The target is a bacterial anti-sigma factor antagonist.

Target sequence: MQVQLEAYGHWQVIRVSGQIDSKTVGELRDFIDTELKPSQPVALELTDVPFMSSAGLRTLLTLQRKTQDMGVDLVLIGVADDIADTMKVTGFYQFFTVYDSLQAIPGA

Starting minibinder sequence: PIYTKEEKKEMFNELVAVNQPTVDMLQQGLGYPQAEWDRYMARREFLWDALTAEGVDVTQESKDYLDRVYN

Here is the predicted structure of the unmutated complex.
């Protein structure tokens, strides 16, 4: 799993590639804790993420609470269908704004 | 397998039951204590991983459950 921070307009983009599971999620969590810029909206780019475990979903929910505390928007980009299905059946999908690409973000 | 068929069914029923408190916490925003959030999320994570390790497709079982309850 690789994670990097990019800019897209006013958005800070967390780009993740590879599986998000109990073995890799710590890297993502540490990245969020150390690299996330205050007062900028966050786009989590998941297009190259084929699988996300329950530990990964926990990290998404933690990020959602963190961005709420910061008073900034969070969007998810390129969520795979099976990941979206998992989010829907747990009832958590309703708390996320999802787009197919960064270019689909309104006003970006 | 570590768990019987009946134990796996009970574990799945508990997993479904744990999801609702976490949804309720998110709907109320930041009002819940972090320790309570962590306990529910840890229990949910354990049940999901244990069922998956036993060959259960938790997402599909959840879809089937929702179809029975709401359709």
């Amino acid at each position: 799993m690789q994670v990097q921070l990019e800019a897209y307009g006013h958005w800070q983009v967390i780009r993740v590639s590879g599986q998000i599971d109990s073995k890799t999620v710590g890297e993502l969590r540490d990245f969020i804790d150390t690299e996330l810029k205050p007062s900028q909206p966050v786009a989590l780019e998941l297009t190259d993420v084929p699988f996300m475990s329950s530990a990964g979903l926990r990290t998404l929910l933690t990020l959602q609470r963190k961005t709420q505390d910061m008073g900034v928007d969070l969007v998810l980009i390129g969520v795979a269908d099976d990941i979206a299905d998992t989010m829907k059946v747990t009832g958590f999908y309703q708390f996320f704004t999802v787009y197919d690409s960064l270019q689909a973000i309104p006003g970006a | 397998p570590i768990y019987t068929k009946e134990e796996k069914k009970e574990m799945f029923n508990e997993l479904v039951a744990v999801n609702q408190p976490t949804v309720d916490m998110l709907q109320q925003g930041l009002g819940y204590p972090q320790a309570e959030w962590d306990r529910y999320m840890a229990r949910r994570e354990f049940l999901w991983d244990a069922l998956t390790a036993e060959g259960v497709d938790v997402t599909q079982e959840s879809k089937d459950y929702l179809d029975r309850v709401y359709n």

All structures and changes in binding described here are predicted by computation, and none has been measured.

Predicted binding of the target deteriorates after the binder mutation p.Thr22Trp. Thr22, in helix 1, rests against target Phe92, whereas the tryptophan variant cannot be placed reliably on the target. The indole may be too large for this site. The starting design remains the running best.

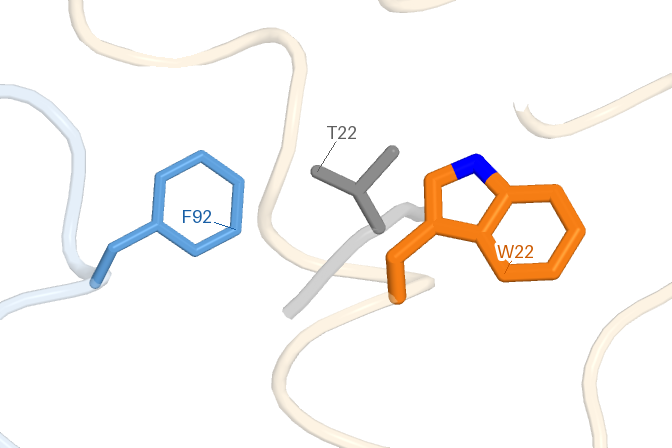
The p.Thr22Trp site beside target Phe92, with the old side chain in gray, the new one in orange and the target in blue. The close-ups each come from a single predicted structure, whose polar contacts are dashed; the discussion ignores those that don't recur across predictions.

As a result of p.Asp38Leu, predicted affinity decreases sharply. Asp38, in helix 2, forms a salt bridge with target Arg58, and the variant yields no dependable model of the complex. Leucine cannot pair with a positive charge, which probably contributes to the loss.

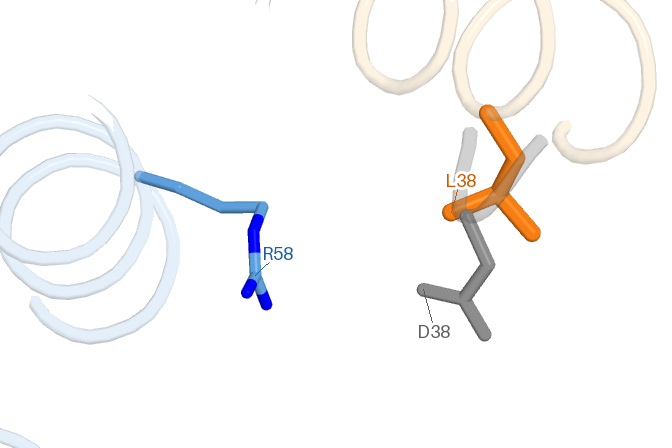
Mutation p.Asp38Leu, shown with target Arg58.

The p.Glu45Lys variant is expected to bind the target far less avidly than the running best. Glu45, also in helix 2, lies against target Ser54 and pairs with target Arg58. The variant's binding mode is uncertain, but reversing the charge would plausibly turn attraction to the arginine into repulsion.

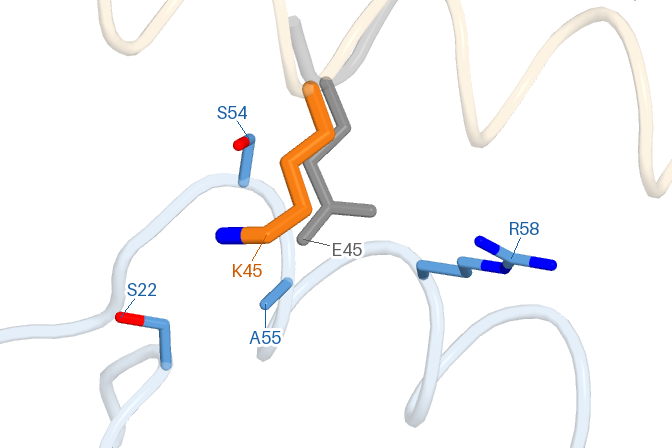
The p.Glu45Lys variant overlaid on the earlier pose, near target Ser54, Ala55 and Arg58.

Modelled binding improves greatly after p.Arg44Phe. Arg44, in helix 2, contacts target Thr90 and Phe92, and the phenylalanine keeps only the first of these. Elsewhere, binder Asn19 reaches target Phe92 and binder Gln27 hydrogen bonds to target Gln94, while some contacts lapse, including the hydrogen bond from binder Thr59 to target Thr86. The contacts alone do not explain so large a gain, but an aromatic ring is probably easier to bury here than a charge. This variant becomes the running best.

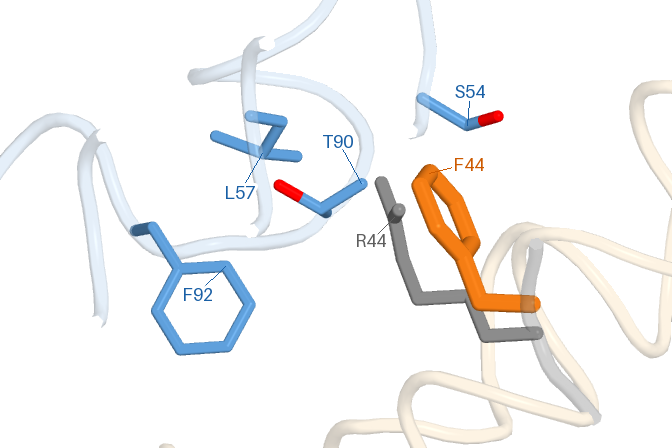
Mutation p.Arg44Phe among target Ser54, Leu57, Thr90 and Phe92.

With p.Asn19Glu and p.Glu45His together, computed affinity falls steeply. In the running best, Asn19 of helix 1 meets target Phe92, and Glu45 only grazes target Ser54. No reliable pose emerges for the variant. Adding a charge beside an aromatic ring and removing one near target Arg58 could each be costly, and their effects cannot be separated.

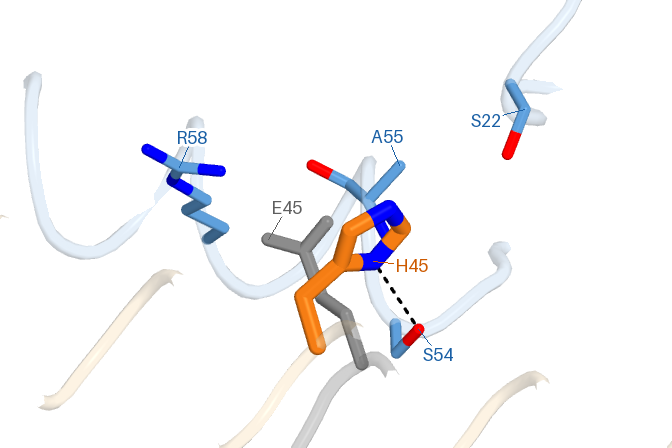
The p.Glu45His site with target Ser54, Ala55 and Arg58.

The variant combining p.Glu45His and p.Asp49Asn is predicted to bind much less avidly than the running best. Its placement is uncertain, and the earlier contacts explain little: Glu45 only brushes target Ser54, and Asp49 has no consistent partner. Both mutations remove negative charge from helix 2, which may weaken attraction to the region around target Arg58.

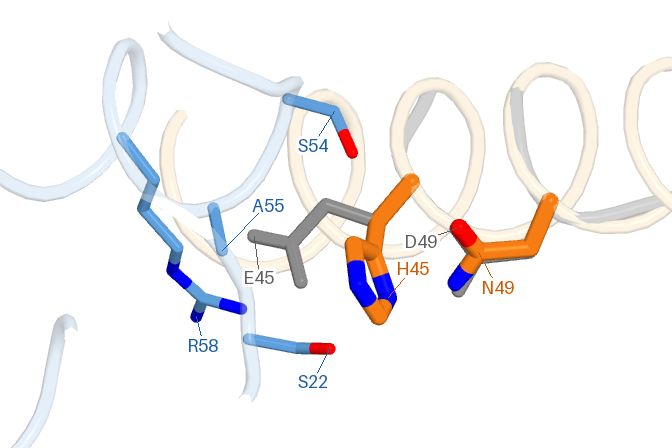
Mutations p.Glu45His and p.Asp49Asn overlaid on the earlier pose, near target Ser54, Ala55 and Arg58.

Predicted binding improves after p.Ser62Leu. Ser62, in helix 3, hardly reaches target Val89, whereas leucine packs against it, a nonpolar pairing that probably underlies the gain. Binder Asn19 exchanges its contact with target Phe92 for a hydrogen bond to the target Thr90 backbone. Binder Leu30 and Tyr32 engage target Gln68 and Arg65, respectively, although binder Asp38 loses its salt bridge. The mutation is carried forward alongside p.Arg44Phe.

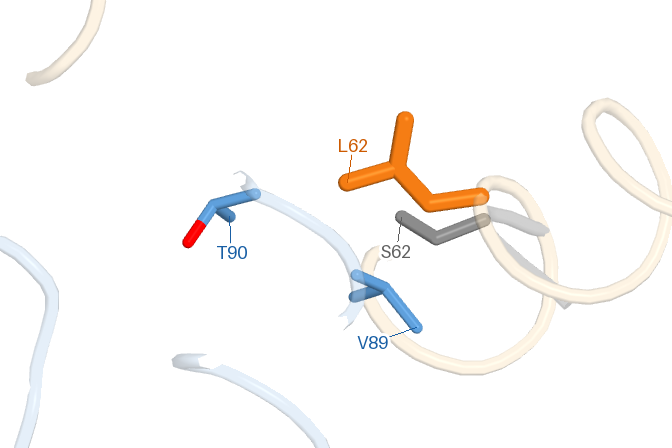
Mutation p.Ser62Leu beside target Val89 and Thr90, with the old binder overlaid on the new pose.

Following p.Leu62Phe, modelled affinity holds. The ring keeps the contact with target Val89 and extends to target Thr90, while binder Met41 loses touch with target Phe92. Leucine apparently provides enough nonpolar surface already, and it stays in the running best.

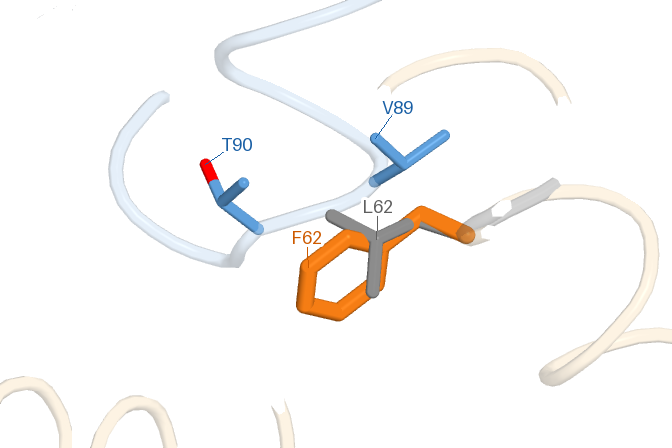
Mutation p.Leu62Phe, shown with target Val89 and Thr90.

The variant carrying p.Leu26Ala and p.Ala42Glu is expected to bind far less avidly than the running best. Leu26, in helix 1, spans target Phe92 and Phe95, but alanine reaches only the latter. Glu42, in helix 2, merely skims target Arg58, as Ala42 does. Binder Met41 and Phe44 also lose packing contacts. Poorer coverage of the aromatic patch is the likelier cause, although neither mutation is tested alone.

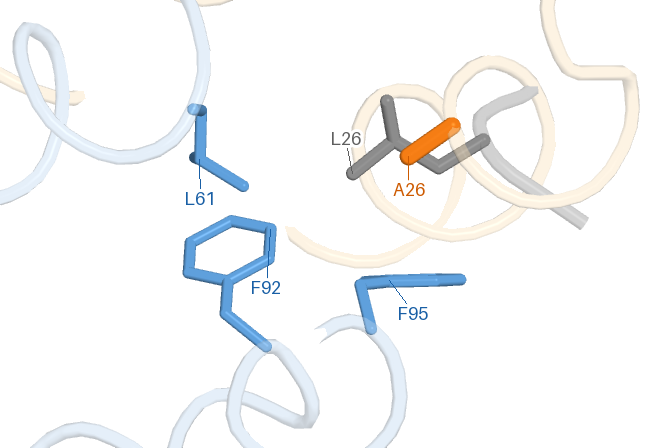
The p.Leu26Ala site with target Leu61, Phe92 and Phe95.

Computed binding deteriorates after p.Leu26Arg and p.Ala42Ser. Arg26 lies against target Leu61 and Phe95 and hydrogen bonds to the target's Gln64 and Leu61 backbone, but gives up target Phe92. Ser42 hydrogen bonds to target Arg58, and binder Asp38 regains its salt bridge. These polar gains seem insufficient to offset placing a charge in a hydrophobic patch, and neither mutation is kept.

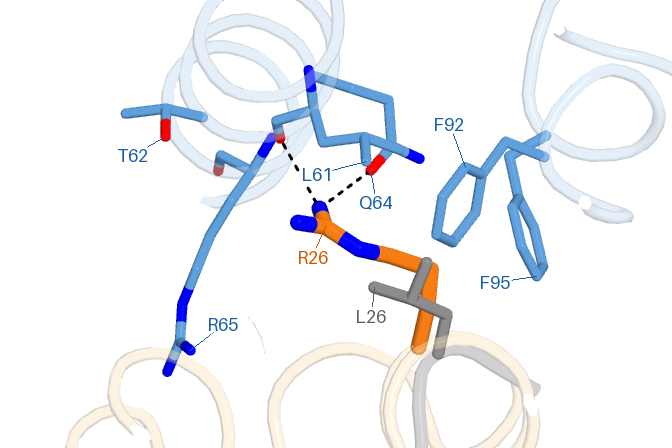
The p.Leu26Arg site with target Leu61, Gln64, Phe92 and Phe95.

With p.Leu62Met and p.Lys63Gly, predicted affinity holds. Methionine preserves the packing against target Val89, while glycine loses the salt bridge from Lys63 to target Asp85 and scarcely touches that valine. The salt bridge therefore appears dispensable, unless methionine compensates for it. The running best is unchanged.

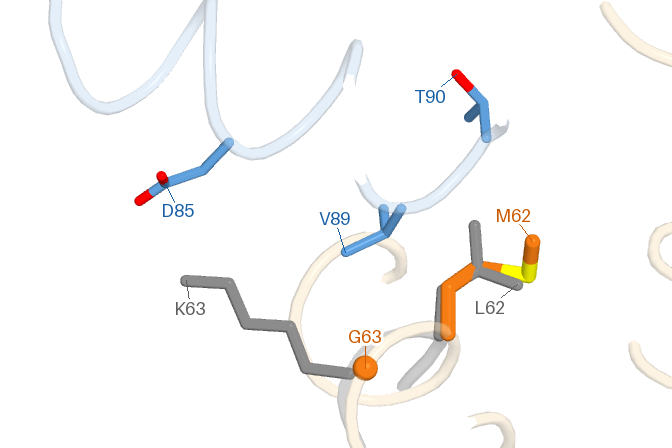
Mutations p.Leu62Met and p.Lys63Gly near target Asp85, Val89 and Thr90.

The variant with p.Asp49Ile and p.Leu62Gly is predicted to bind much less avidly than the running best. Here Asp49 hydrogen bonds to target Ser54 and Leu62 covers target Val89, and without them the complex cannot be modelled with confidence. An isoleucine side chain cannot form that bond, and glycine offers no side chain and may loosen helix 3, so either could be responsible.

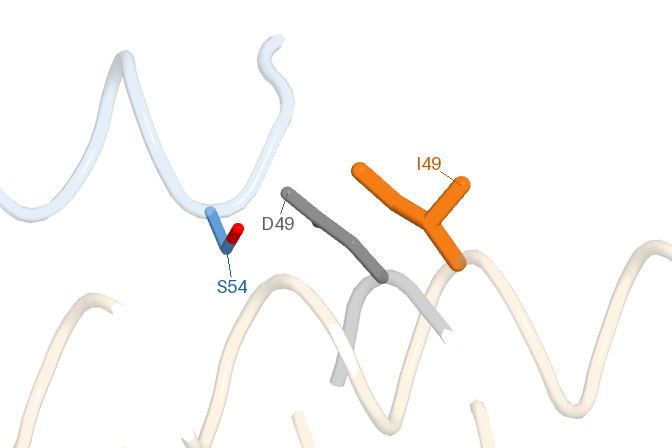
Mutation p.Asp49Ile overlaid on the earlier pose, beside target Ser54.

Modelled binding improves after p.Gln34Val and p.Ala42Asp, both in helix 2. Valine rests against target Arg65, as glutamine does. Asp42 turns a marginal contact with target Arg58 into a salt bridge, and binder Asp38 pairs with the same arginine again. Binder Leu26 also gains contact with target Leu61. The added charge pairing is a plausible cause, but the valine may contribute, and Glu42 formed no such bridge in an earlier variant. Both mutations enter the running best.

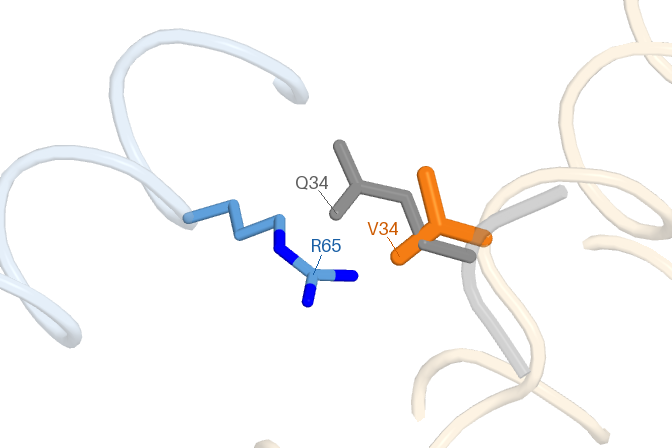
The p.Gln34Val site with target Arg65.

Following p.Thr22Leu and p.Gln27Glu, computed affinity holds. Leu22 maintains the contact with target Phe92. Glu27, also in helix 1, stays against target Phe95 but loses the hydrogen bond to target Gln94. Packing may matter more here than that bond. Neither mutation is adopted.

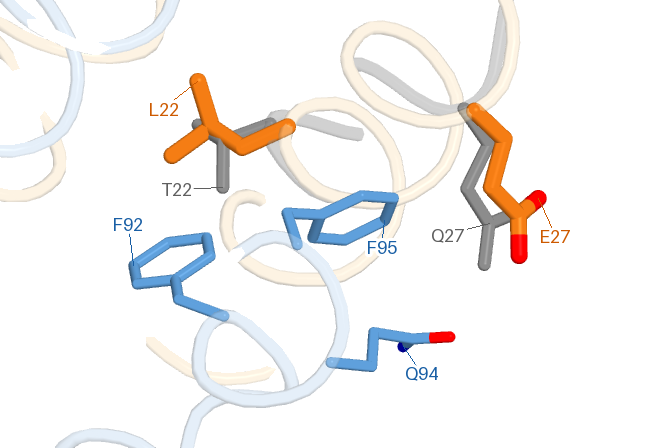
Mutations p.Thr22Leu and p.Gln27Glu near target Phe92, Gln94 and Phe95.

The variant pairing p.Thr22Trp with p.Gln27Leu is expected to bind far less avidly than the running best. Neither new side chain holds a stable contact, whereas the originals engage target Phe92, Gln94 and Phe95. Binder Asn19 and Val23 also part from target Thr90 and Gly91, respectively. Since p.Thr22Trp is unfavorable alone, its bulk may displace helix 1, with a possible further cost from Leu27.

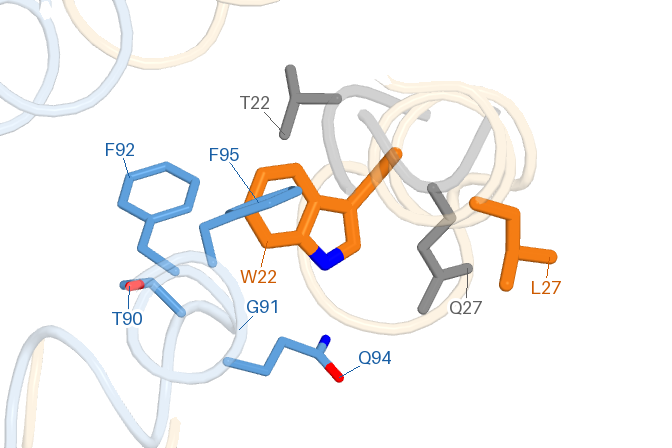
Mutations p.Thr22Trp and p.Gln27Leu near target Thr90, Gly91, Phe92, Gln94 and Phe95.

Predicted binding deteriorates markedly after p.Trp37Ile and p.Glu45Ser. Trp37, in helix 2, covers target Leu61, whereas isoleucine only brushes target Arg65. Ser45 loses the salt bridge to target Arg58 and retains just glancing contact with it and target Ser54. Some helix 1 contacts disappear as well. Lost packing and lost charge may both contribute.

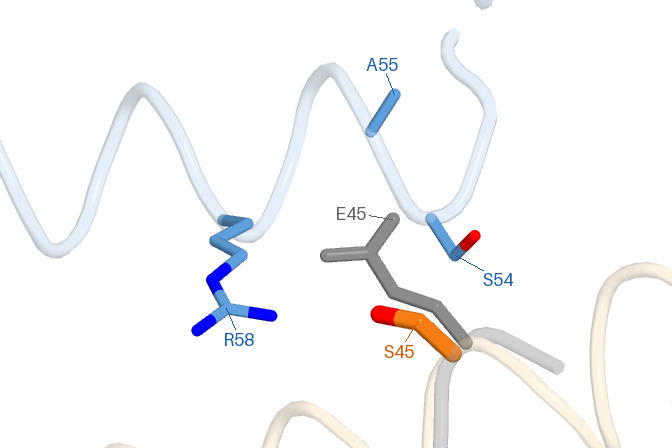
The p.Glu45Ser site with target Ser54, Ala55 and Arg58.

As a result of p.Val34Trp and p.Met41Tyr, modelled affinity decreases sharply. Trp34 keeps the contact with target Arg65. Met41, in helix 2, lies against target Arg58 and Phe92; tyrosine adds packing with target Ser54 and Leu61 and hydrogen bonds to the target backbone at Ser54 and Arg58. However, binder Asn19, Thr22 and Leu26 all lose contacts, suggesting that extra bulk on helix 2 disturbs the seating of helix 1. The mutations are not retained.

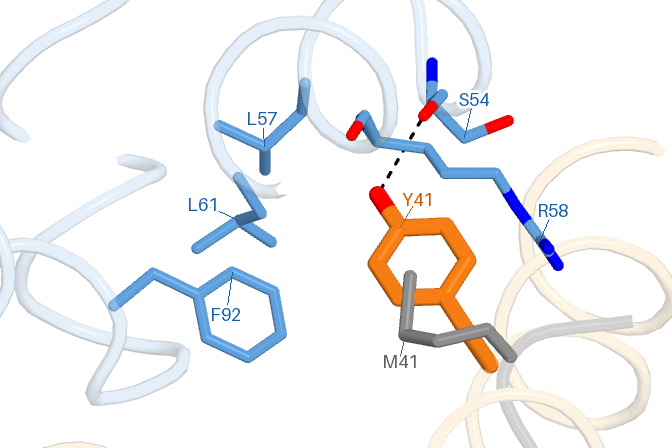
The p.Met41Tyr site with target Ser54, Leu57, Arg58, Leu61 and Phe92.

The best design overall carries p.Gln34Val, p.Ala42Asp, p.Arg44Phe and p.Ser62Leu. Its interface is modelled with confidence, and it is predicted to bind far better than the starting design.

Final sequence: PIYTKEEKKEMFNELVAVNQPTVDMLQQGLGYPVAEWDRYMDRFEFLWDALTAEGVDVTQELKDYLDRVYN

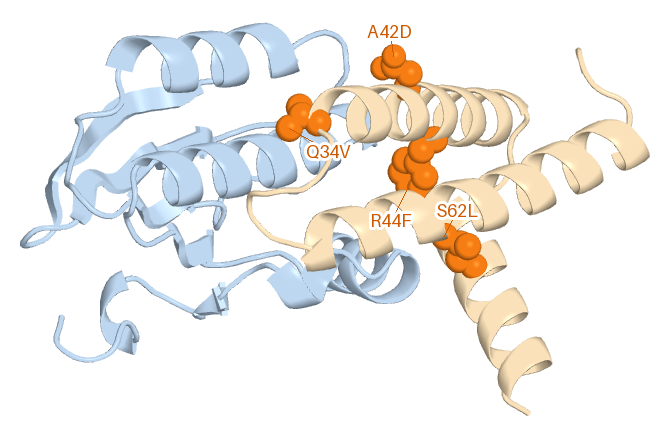
The final complex, with the target in pale blue, the binder in pale orange and side chains that differ from the start as orange spheres.

The predictions favor a binder that covers the hydrophobic patch at target Leu61, Phe92 and Phe95 with nonpolar side chains, here binder Val23, Leu26, Trp37, Met41 and Phe44. Phenylalanine in place of arginine at position 44 gives the largest predicted gain. Binder position 62 is best given a sizeable hydrophobic residue against target Val89, with leucine, phenylalanine and methionine variants comparable. Around target Arg58, the predictions favor acidic residues at binder positions 38 and 45, probably helped by Asp42, with binder Asp49 hydrogen bonding to target Ser54.

They argue against losing the negative charge at binder position 38 or 45 and against tryptophan at 22, where threonine or leucine fits. Less certainly, because the mutations come in pairs, they disfavor a small or positively charged residue at 26, a smaller one at 37, glycine at 62, a neutral residue at 49 and added bulk at 34 and 41. Extra hydrogen bonds bring no net predicted benefit in the variants that gain them while helix 1 loses its hold on target Phe92 through positions 22 or 26.